Designing an antibody Fv against the NTR domain of mouse secreted frizzled-related protein 1

Target sequence: CPPCDNELKSEAIIEHLCASEFALRMKIKEVKKENGDKKIVPKKKKPLKLGPIKKKELKRLVLFLKNGADCPCHQLDNLSHNFLIMGRKVKSQYLLTAIHKWDKKNKEFKNFMKRMKNHEC

Starting Fv, with its heavy chain (HC) and light chain (LC) each numbered sequentially: VH: QVQLVQSGAEVKKPGASVKVSCKASGYISLFYHIHWVRQAPGQGLEWMGRIDLQHGDTKYAPRLQDRVTMTRDTSTSTVYMELSSLRSEDTAVYYCARAFPYDPKAEWVWGQGTTVTVSS VL: DVVMTQSPLSLPVTLGQPASISCKSSQSLVDDDGDTLLNWFQQRPGQSPRRLIYKVSSRDSGVPDRFSGSGSGTDFTLKISRVEAEDVGVYYCMQDVQAPLTFGQGTRLEIK

Predicted structure:
């Protein structure tokens, strides 16, 4: 399975942020299966890094976890909170490379936010 | 410690434009926003807009959106605010301020202010 | 636009006495994380503004503990337990839950 249950470790979040083309804070409206992929339909999106995503595209943005249709992805069992979603554009699709819970009370996430203030890749 | 240093005072005639610069004296992460806030003599604070340092994306106060333009130059850590079609009521001190949009705990840092006087 | 209304607009205070400033918003300041994004700023004479309080009641670093914020819903209060000479200035509440960001009219604190 592609990685979709990323642990909240500040070093890992920074590494993923630096390796990804885009990064968004979002709520997720729904998760569907589509052609062997897991399709993520976002709502309430706030970009950290847009990368290849055009401002106009944000309204109808959809994201894919390639070959992830049957992966358990326990983080996605509860969609009531915000997520930090990162990925890259491949051809015409926006593919996920990391999924982290946006958990402002978590120590590792707090460390990540502190590092963002001085962040450079 | 980051300091925001703004360009010097300006005197302009009605109908002209003014462009104020705001330069960070140290490193500033591109995840910050720069806000512009002005204060007419003896009056309160008015938010004009903000610019996202990562993408140059802007949001302007509706009252000013037809006349204000904010731009940034990431290579020099400088943000610019341009106000066109100046009127006497645009006489004010113009402040830039840095804010972190993802965590309210992060402190705001303010520039020293730039006095713009619009008189005939 | 969210309207922020302060009272009083002028507040003469005797040194060492408490001061209290009210701020009311025209609508909720709660964001999608459940945080209430109400801020208090201080502007000393001739200086740039400085934030004192964020999220209703949290003090910024270096802000003396004689400053406290409270409130809920749409009603908020800034208190100074013992006013000092350095506290002279104008105090603004501000919401940053939605654009345009809006300030209260300001409360001028002066020593009697």
């Amino acid at each position: 399975c592609p990685p979709c249950d990323n642990e909240l470790k500040s070093e890992a979040i920074i590494e993923h942020l630096c390796a990804s083309e885009f990064a968004l804070r979002m709520k997720i409206k729904e998760v569907k299966k589509e052609n062997g992929d897991k399709k993520i339909v976002p709502k309430k999106k706030k970009p950290l890094k847009l990368g290849p995503i055009k401002k106009k595209e944000l309204k109808r943005l959809v994201l894919f976890l390639k070959n992830g249709a049957d992966c358990p992805c326990h983080q996605l069992d509860n969609l009531s909170h915000n997520f930090l979603i990162m990925g890259r554009k491949v051809k015409s699709q926006y593919l996920l490379t990391a999924i982290h819970k946006w958990d402002k009370k978590n120590k590792e996430f707090k460390n990540f936010m502190k590092r963002m203030k001085n962040h450079e890749c | 410690q980051v300091q925001l240093v703004q360009s010097g005072a300006e005197v302009k005639k009605p109908g002209a434009s003014v462009k104020v610069s705001c330069k960070a004296s140290g490193y500033i992460s591109l995840f910050y926003h720069i806000h512009w806030v002005r204060q007419a003599p003896g009056q309160g604070l008015e938010w004009m807009g903000r610019i996202d340092l990562q993408h140059g994306d802007t949001k302007y106060a509706p009252r000013l959106q037809d006349r204000v333009t904010m731009t940034r130059d990431t290579s020099t850590s400088t943000v610019y605010m341009e106000l066109s079609s100046l009127r006497s009521e645009d006489t004010a001190v113009y402040y830039c301020a840095r804010a972190f949009p993802y965590d309210p705990k992060a402190e705001w840092v303010w520039g020293q202010g730039t006095t713009v006087t619009v008189s005939s | 636009d969210v309207v922020m209304t302060q009272s009083p607009l002028s507040l003469p205070v005797t040194l060492g006495q408490p001061a209290s400033i009210s701020c009311k918003s025209s609508q909720s300041l709660v964001d999608d994380d459940g945080d209430t994004l109400l801020n208090w700023f201080q502007q000393r004479p001739g200086q740039s503004p400085r934030r004192l309080i964020y999220k209703v009641s949290s003090r910024d670093s270096g802000v003396p503990d004689r400053f406290s914020g409270s409130g809920s819903g749409t009603d908020f209060t800034l208190k100074i337990s013992r006013v000092e000479a350095e506290d002279v200035g104008v105090y603004y509440c501000m919401q940053d839950v939605q654009a345009p960001l809006t300030f209260g009219q300001g409360t001028r604190l002066e020593i009697k």

All structures and outcomes here are computed predictions about the interface, and none has been checked by experiment.

1. Problem: HC H55, in CDR-H2, lies against target K49 and L50 and hydrogen-bonds to the L50 backbone, while HC A99, in CDR-H3, makes no lasting contact. How does HC H55N+A99G fare? Solution: The pair is predicted to be harmless, and the starting design remains the parent. Asparagine keeps only the contact with target L50, which suggests that the histidine ring is dispensable.

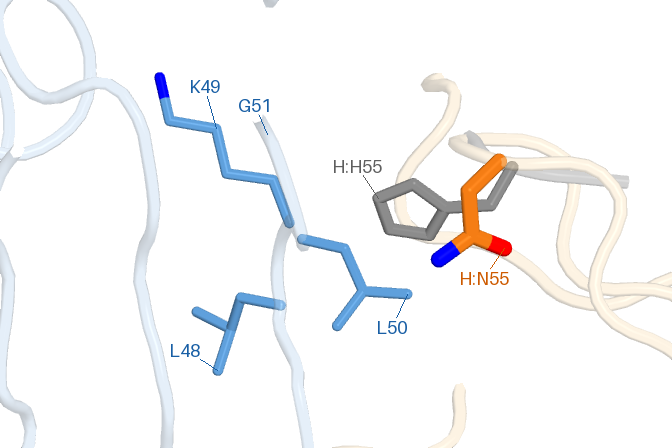
HC H55N near target L48, K49, L50 and G51, with the old side chain gray, the new one orange and target residues blue. Dashes in these pictures mark polar contacts in a single prediction; a bond that most other predictions lack is treated as absent in the text.

2. Problem: HC F31, in CDR-H1, nestles among target L17, L48, M116 and H119, and HC A106, in CDR-H3, grazes target K117. What comes of HC F31W+A106V? Solution: The calculation disfavors this mutant, so it is dropped. No reliable binding arrangement emerges. Tryptophan may be too large for this mostly hydrophobic site, although the valine could also be responsible.

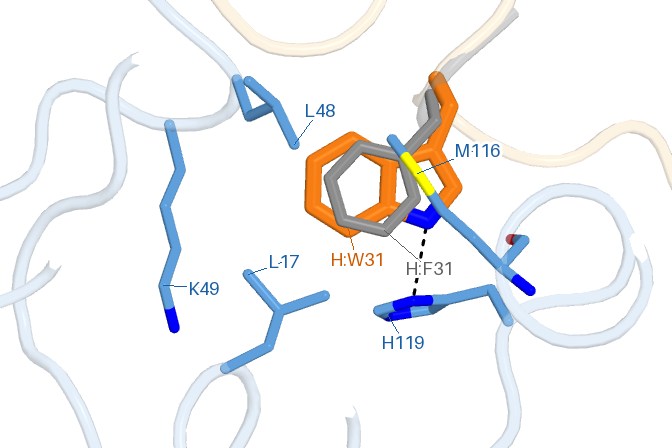
HC F31W among target L17, L48, M116 and H119.

3. Problem: HC Y27, in CDR-H1, touches target N118 and E120 and hydrogen-bonds to the H119 backbone. HC D57, in CDR-H2, forms a salt bridge with target K55. What does HC Y27H+D57K do? Solution: It is predicted to be harmless, leaving the parent unchanged. The histidine hydrogen-bonds to target E120, and the lysine hardly reaches target K55. The salt bridge appears expendable, unless the histidine offsets its loss.

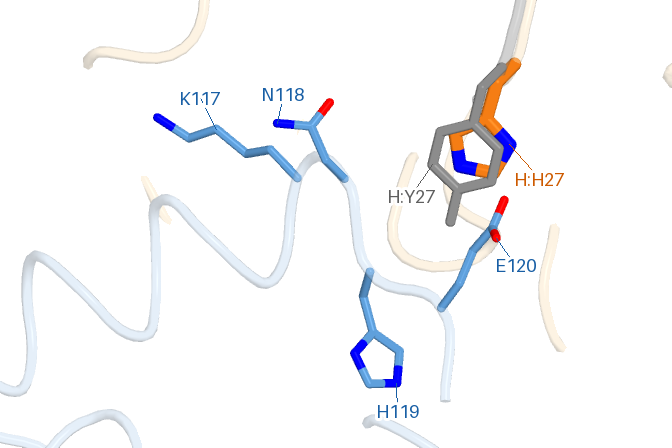
HC Y27H beside target N118, H119 and E120.

4. Problem: HC Q54, in CDR-H2, brushes target L48 and K49. HC Y102, in CDR-H3, rests on target L48, W102 and M116 and hydrogen-bonds to the P47 backbone. How is HC Q54F+Y102L judged? Solution: It is strongly disfavored and set aside. The complex cannot be modelled with confidence. Leucine may fill the hydrophobic patch less well than a flat ring, but the two mutations are not separated here.

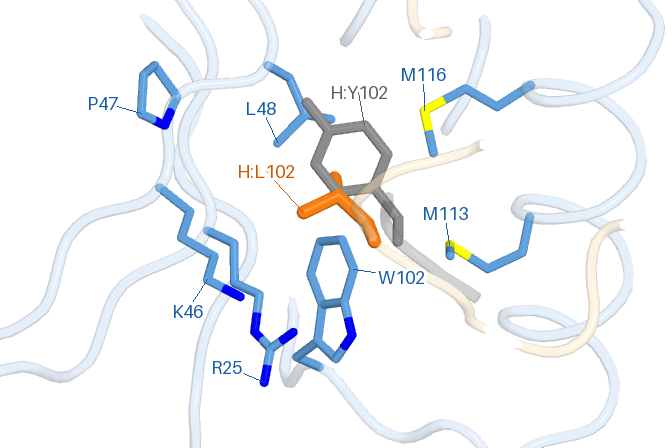
HC Y102L with target P47, L48, W102 and M116.

5. Problem: HC Y27 lies along target N118, H119 and E120. What is the effect of HC Y27K alone? Solution: The mutation is predicted to be helpful, and this mutant becomes the parent. Lysine makes no persistent contact, so direct interactions do not explain the gain. A flexible, positive side chain near target E120 may simply be easier to accommodate than tyrosine.

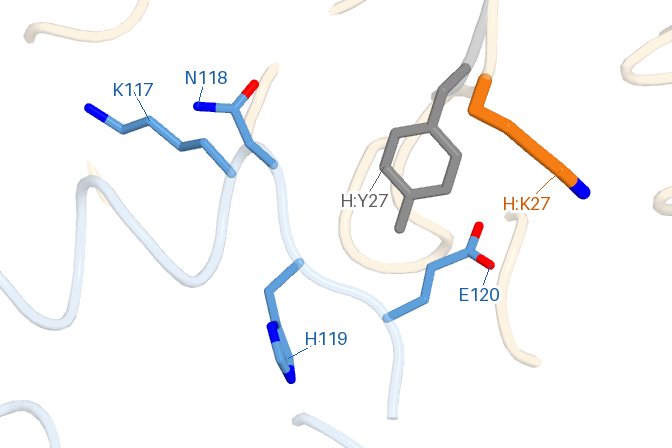
HC Y27K beside target N118, H119 and E120.

6. Problem: HC H55 meets target K49 and L50, and the backbone of HC P101, in CDR-H3, hydrogen-bonds to target K46. What follows from HC H55K+P101G? Solution: The pair is predicted to be very harmful and is discarded. The Fv finds no dependable placement. Lysine could be repelled by target K49, glycine could loosen a loop that proline stiffens, or both.

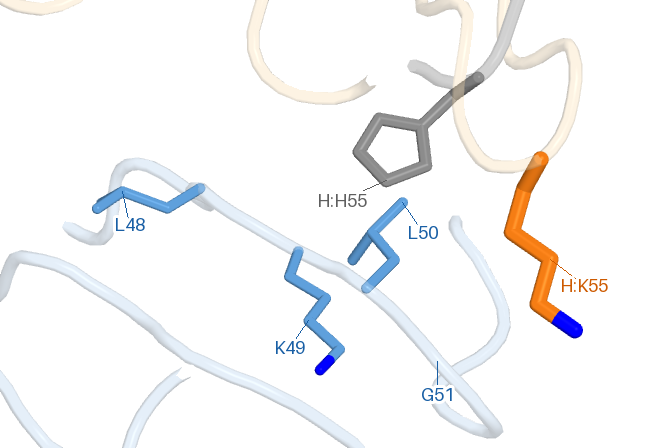
HC H55K near target L48, K49 and L50.

7. Problem: In the parent, HC Y102 contacts target K46, L48, W102 and M116 and hydrogen-bonds to the P47 backbone. What happens when HC Y102F removes its hydroxyl? Solution: The calculation favors the mutation, which joins the parent. Phenylalanine gives up the hydrogen bond but keeps the packing. The ring therefore seems to be what matters, and the bond may not repay the cost of taking a hydroxyl out of water.

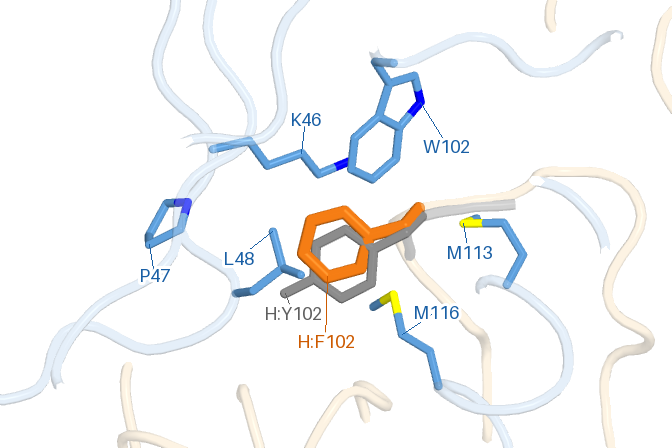
HC Y102F with target K46, P47, L48, W102 and M116.

8. Problem: HC F31 sits against target L17, L48, M116 and H119. Does adding a hydroxyl through HC F31Y matter? Solution: The change is predicted to be harmless but brings no gain, so phenylalanine stays. Tyrosine retains target L17, L48 and M116, while HC S29 and L30 take up the contact with target H119. Either ring apparently serves this hydrophobic site.

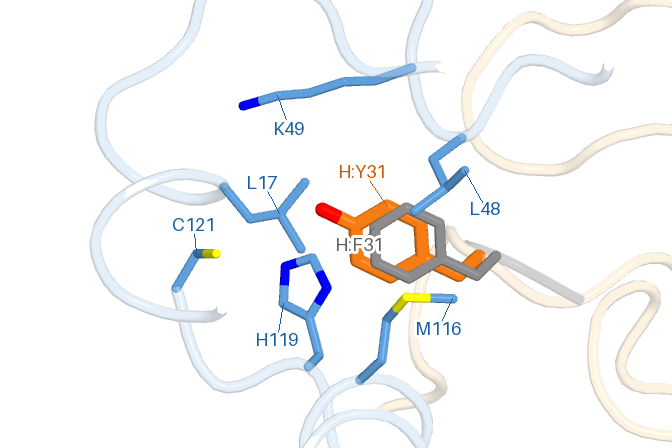
HC F31Y among target L17, L48, M116 and H119.

9. Problem: HC Q54 leans on target K49. How does HC Q54Y compare with the parent? Solution: It is neither favored nor disfavored, and is not kept. Tyrosine leans on the same lysine, so there seems to be room for a ring. This hints that HC Y102L was the more damaging part of mutant 4.

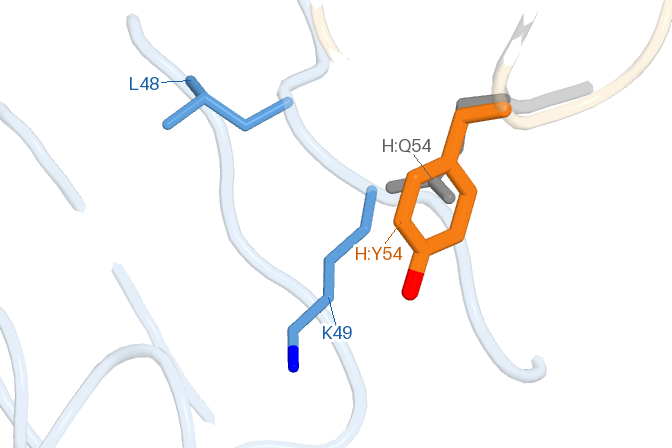
HC Q54Y beside target L48 and K49.

10. Problem: HC Y32, in CDR-H1, lies against target K117. What does HC Y32D bring? Solution: The calculation strongly disfavors it, and tyrosine is retained. Despite its opposite charge, aspartate forms no stable contact with the lysine, and HC S29 and F102 both lose their hold on target M116. A ring along the lysine's hydrocarbon stem probably supports this region in a way that a short carboxylate cannot.

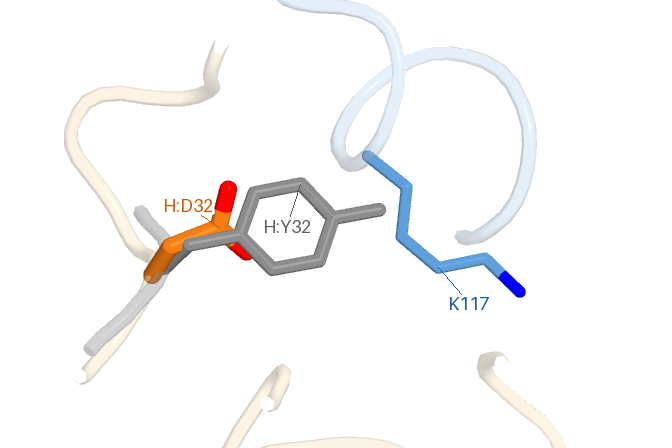
HC Y32D next to target K117.

11. Problem: HC F100, in CDR-H3, covers the helical target residues M116 and K117. What is expected of HC F100Y? Solution: This mutation is predicted to be very harmful, and the parent stands. No trustworthy model of the complex results. Since only a hydroxyl is added, the ring tip likely sits where there is no room or no hydrogen-bond partner for it.

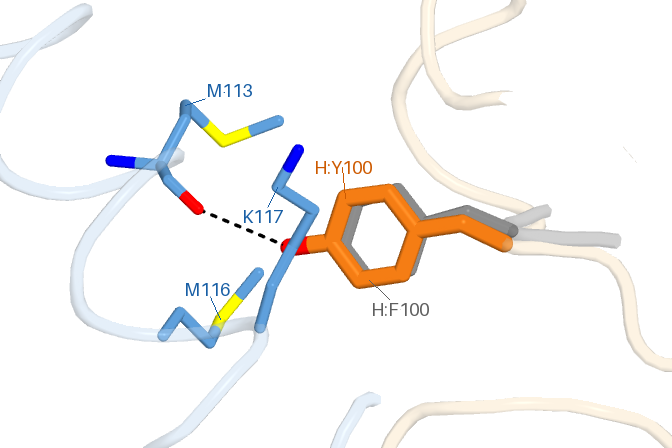
HC F100Y with target M113, M116 and K117.

12. Problem: HC H33, in CDR-H1, has no regular contact with the target. How does HC H33F turn out? Solution: The calculation is indifferent, so histidine remains. Phenylalanine does not engage the target either, which may explain the tolerance. Elsewhere, LC D32 trades its salt bridge with target R25 for one with target K44.

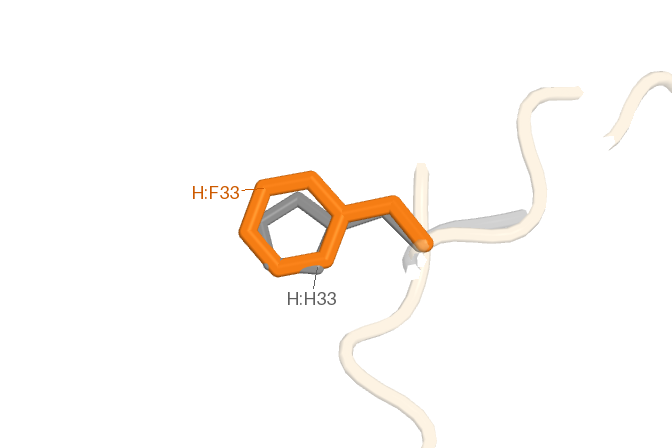
HC H33F, with no target residue near enough to draw.

13. Problem: LC V30, in CDR-L1, also lacks a lasting target contact. What does LC V30L change? Solution: It is predicted to be harmless and is not carried forward. Leucine likewise stays off the target. LC D32 again switches from target R25 to K44, suggesting that this aspartate can use either basic partner.

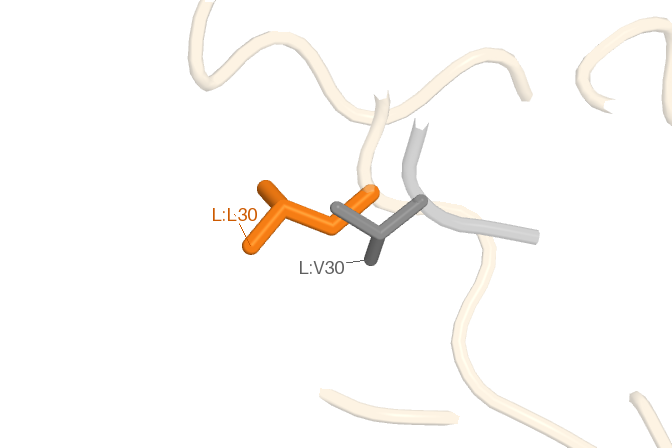
LC V30L, with no target residue close enough to show.

14. Problem: HC S29, in CDR-H1, hydrogen-bonds to the target M116 backbone and touches K117. HC H55 contacts target K49 and L50, bonding to the latter's backbone. How does HC S29N+H55F fare? Solution: The pair is heavily disfavored and is dropped. Asparagine bonds to the backbones of target M116 and K117, and phenylalanine spreads across target P47 to L50, but HC F31 loses target L17 and H119. The new contacts may come at the price of shifting CDR-H1.

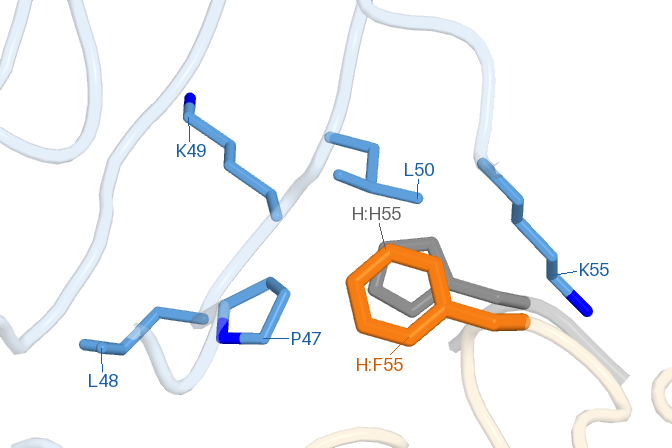
HC H55F with target P47, L48, K49 and L50.

15. Problem: HC S29 still meets target M116 and K117, and HC H55 still meets target K49 and L50. What about HC S29N+H55S? Solution: This pair is predicted to be slightly helpful, and both mutations enter the parent. Asparagine makes the same backbone bonds as in mutant 14, while serine touches only target L50. HC Y32 gains a bond to the target K117 backbone, and HC F100 reaches target M113. Mutants 14 and 15 differ only at HC position 55, so phenylalanine there accounts for the gap, probably through its bulk.

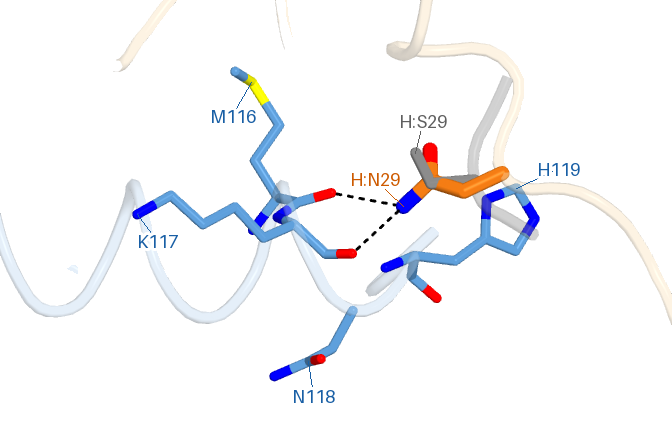
HC S29N beside target M116, K117 and N118.

16. Problem: HC K27 has no steady partner, and HC N29 bonds to the backbones of target M116 and K117. What results from restoring the starting residues with HC K27Y+N29S? Solution: The reversion is predicted to be harmful, so the parent is kept. Tyrosine regains target N118 and H119, while the bonds to the target K117 backbone disappear. Mutant 5 points toward the tyrosine as the cause, although this pair alone cannot settle it.

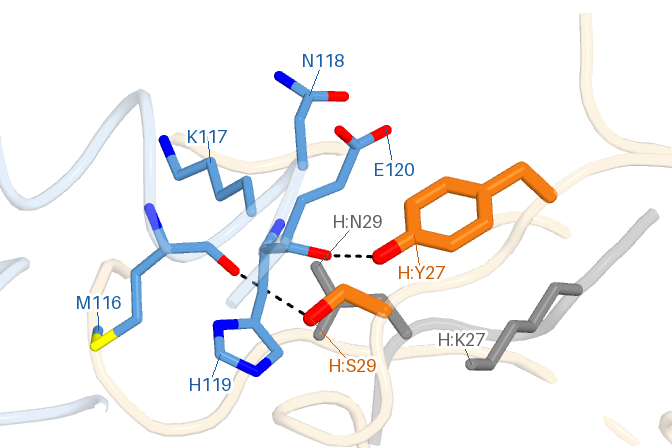
HC K27Y+N29S along target M116 to E120.

17. Problem: HC N29 bonds to the backbones of target M116 and K117. What does HC N29S do by itself? Solution: The calculation finds it harmless, and asparagine stays. Serine keeps the bond to target M116 and touches K117, although the K117 backbone bonds vanish again. Those bonds thus seem to add little, and the penalty in mutant 16 traces to HC K27Y. Nor can the slight gain in mutant 15 be credited to asparagine alone.

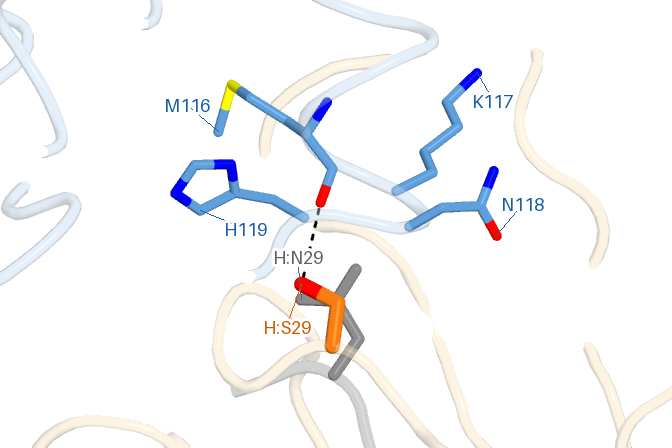
HC N29S beside target M116, K117 and N118.

The best design carries HC Y27K+S29N+H55S+Y102F and is strongly favored over the start by the calculation, with a confidently predicted interface.

Final sequence: VH: QVQLVQSGAEVKKPGASVKVSCKASGKINLFYHIHWVRQAPGQGLEWMGRIDLQSGDTKYAPRLQDRVTMTRDTSTSTVYMELSSLRSEDTAVYYCARAFPFDPKAEWVWGQGTTVTVSS VL: DVVMTQSPLSLPVTLGQPASISCKSSQSLVDDDGDTLLNWFQQRPGQSPRRLIYKVSSRDSGVPDRFSGSGSGTDFTLKISRVEAEDVGVYYCMQDVQAPLTFGQGTRLEIK

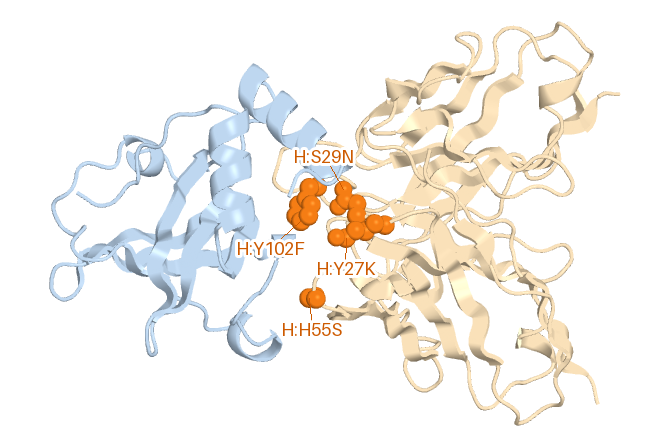
The final complex, with the target pale blue, the binder pale orange and the side chains that differ from the start as orange spheres.

The predictions favor a binder built around aromatic side chains. HC F102 covers target K46, P47, L48, W102 and M116, and does better as phenylalanine than as tyrosine. HC F100 lies on target M113, M116 and K117 and strongly prefers phenylalanine to tyrosine. HC position 31 accepts either ring against target L17, L48 and M116, and HC Y32 supplies a ring beside target K117. Next to this core, LC D32, D33 and D35 pair with the basic patch of target R25 and K104, although no mutant tests their importance.

At the edges, the predictions favor lysine over tyrosine at HC position 27, serine or asparagine for backbone bonding at 29, and a modest polar side chain such as serine at 55. HC positions 33 and 54 and LC position 30 tolerate the single changes tried. The substitutions to avoid are aspartate at HC 32, phenylalanine at HC 55 and tyrosine at HC 100, along with HC F31W+A106V, Q54F+Y102L and H55K+P101G, which are disfavored as pairs. Extra contacts at the rim do not reliably improve predicted binding, so keeping the aromatic core in place comes first.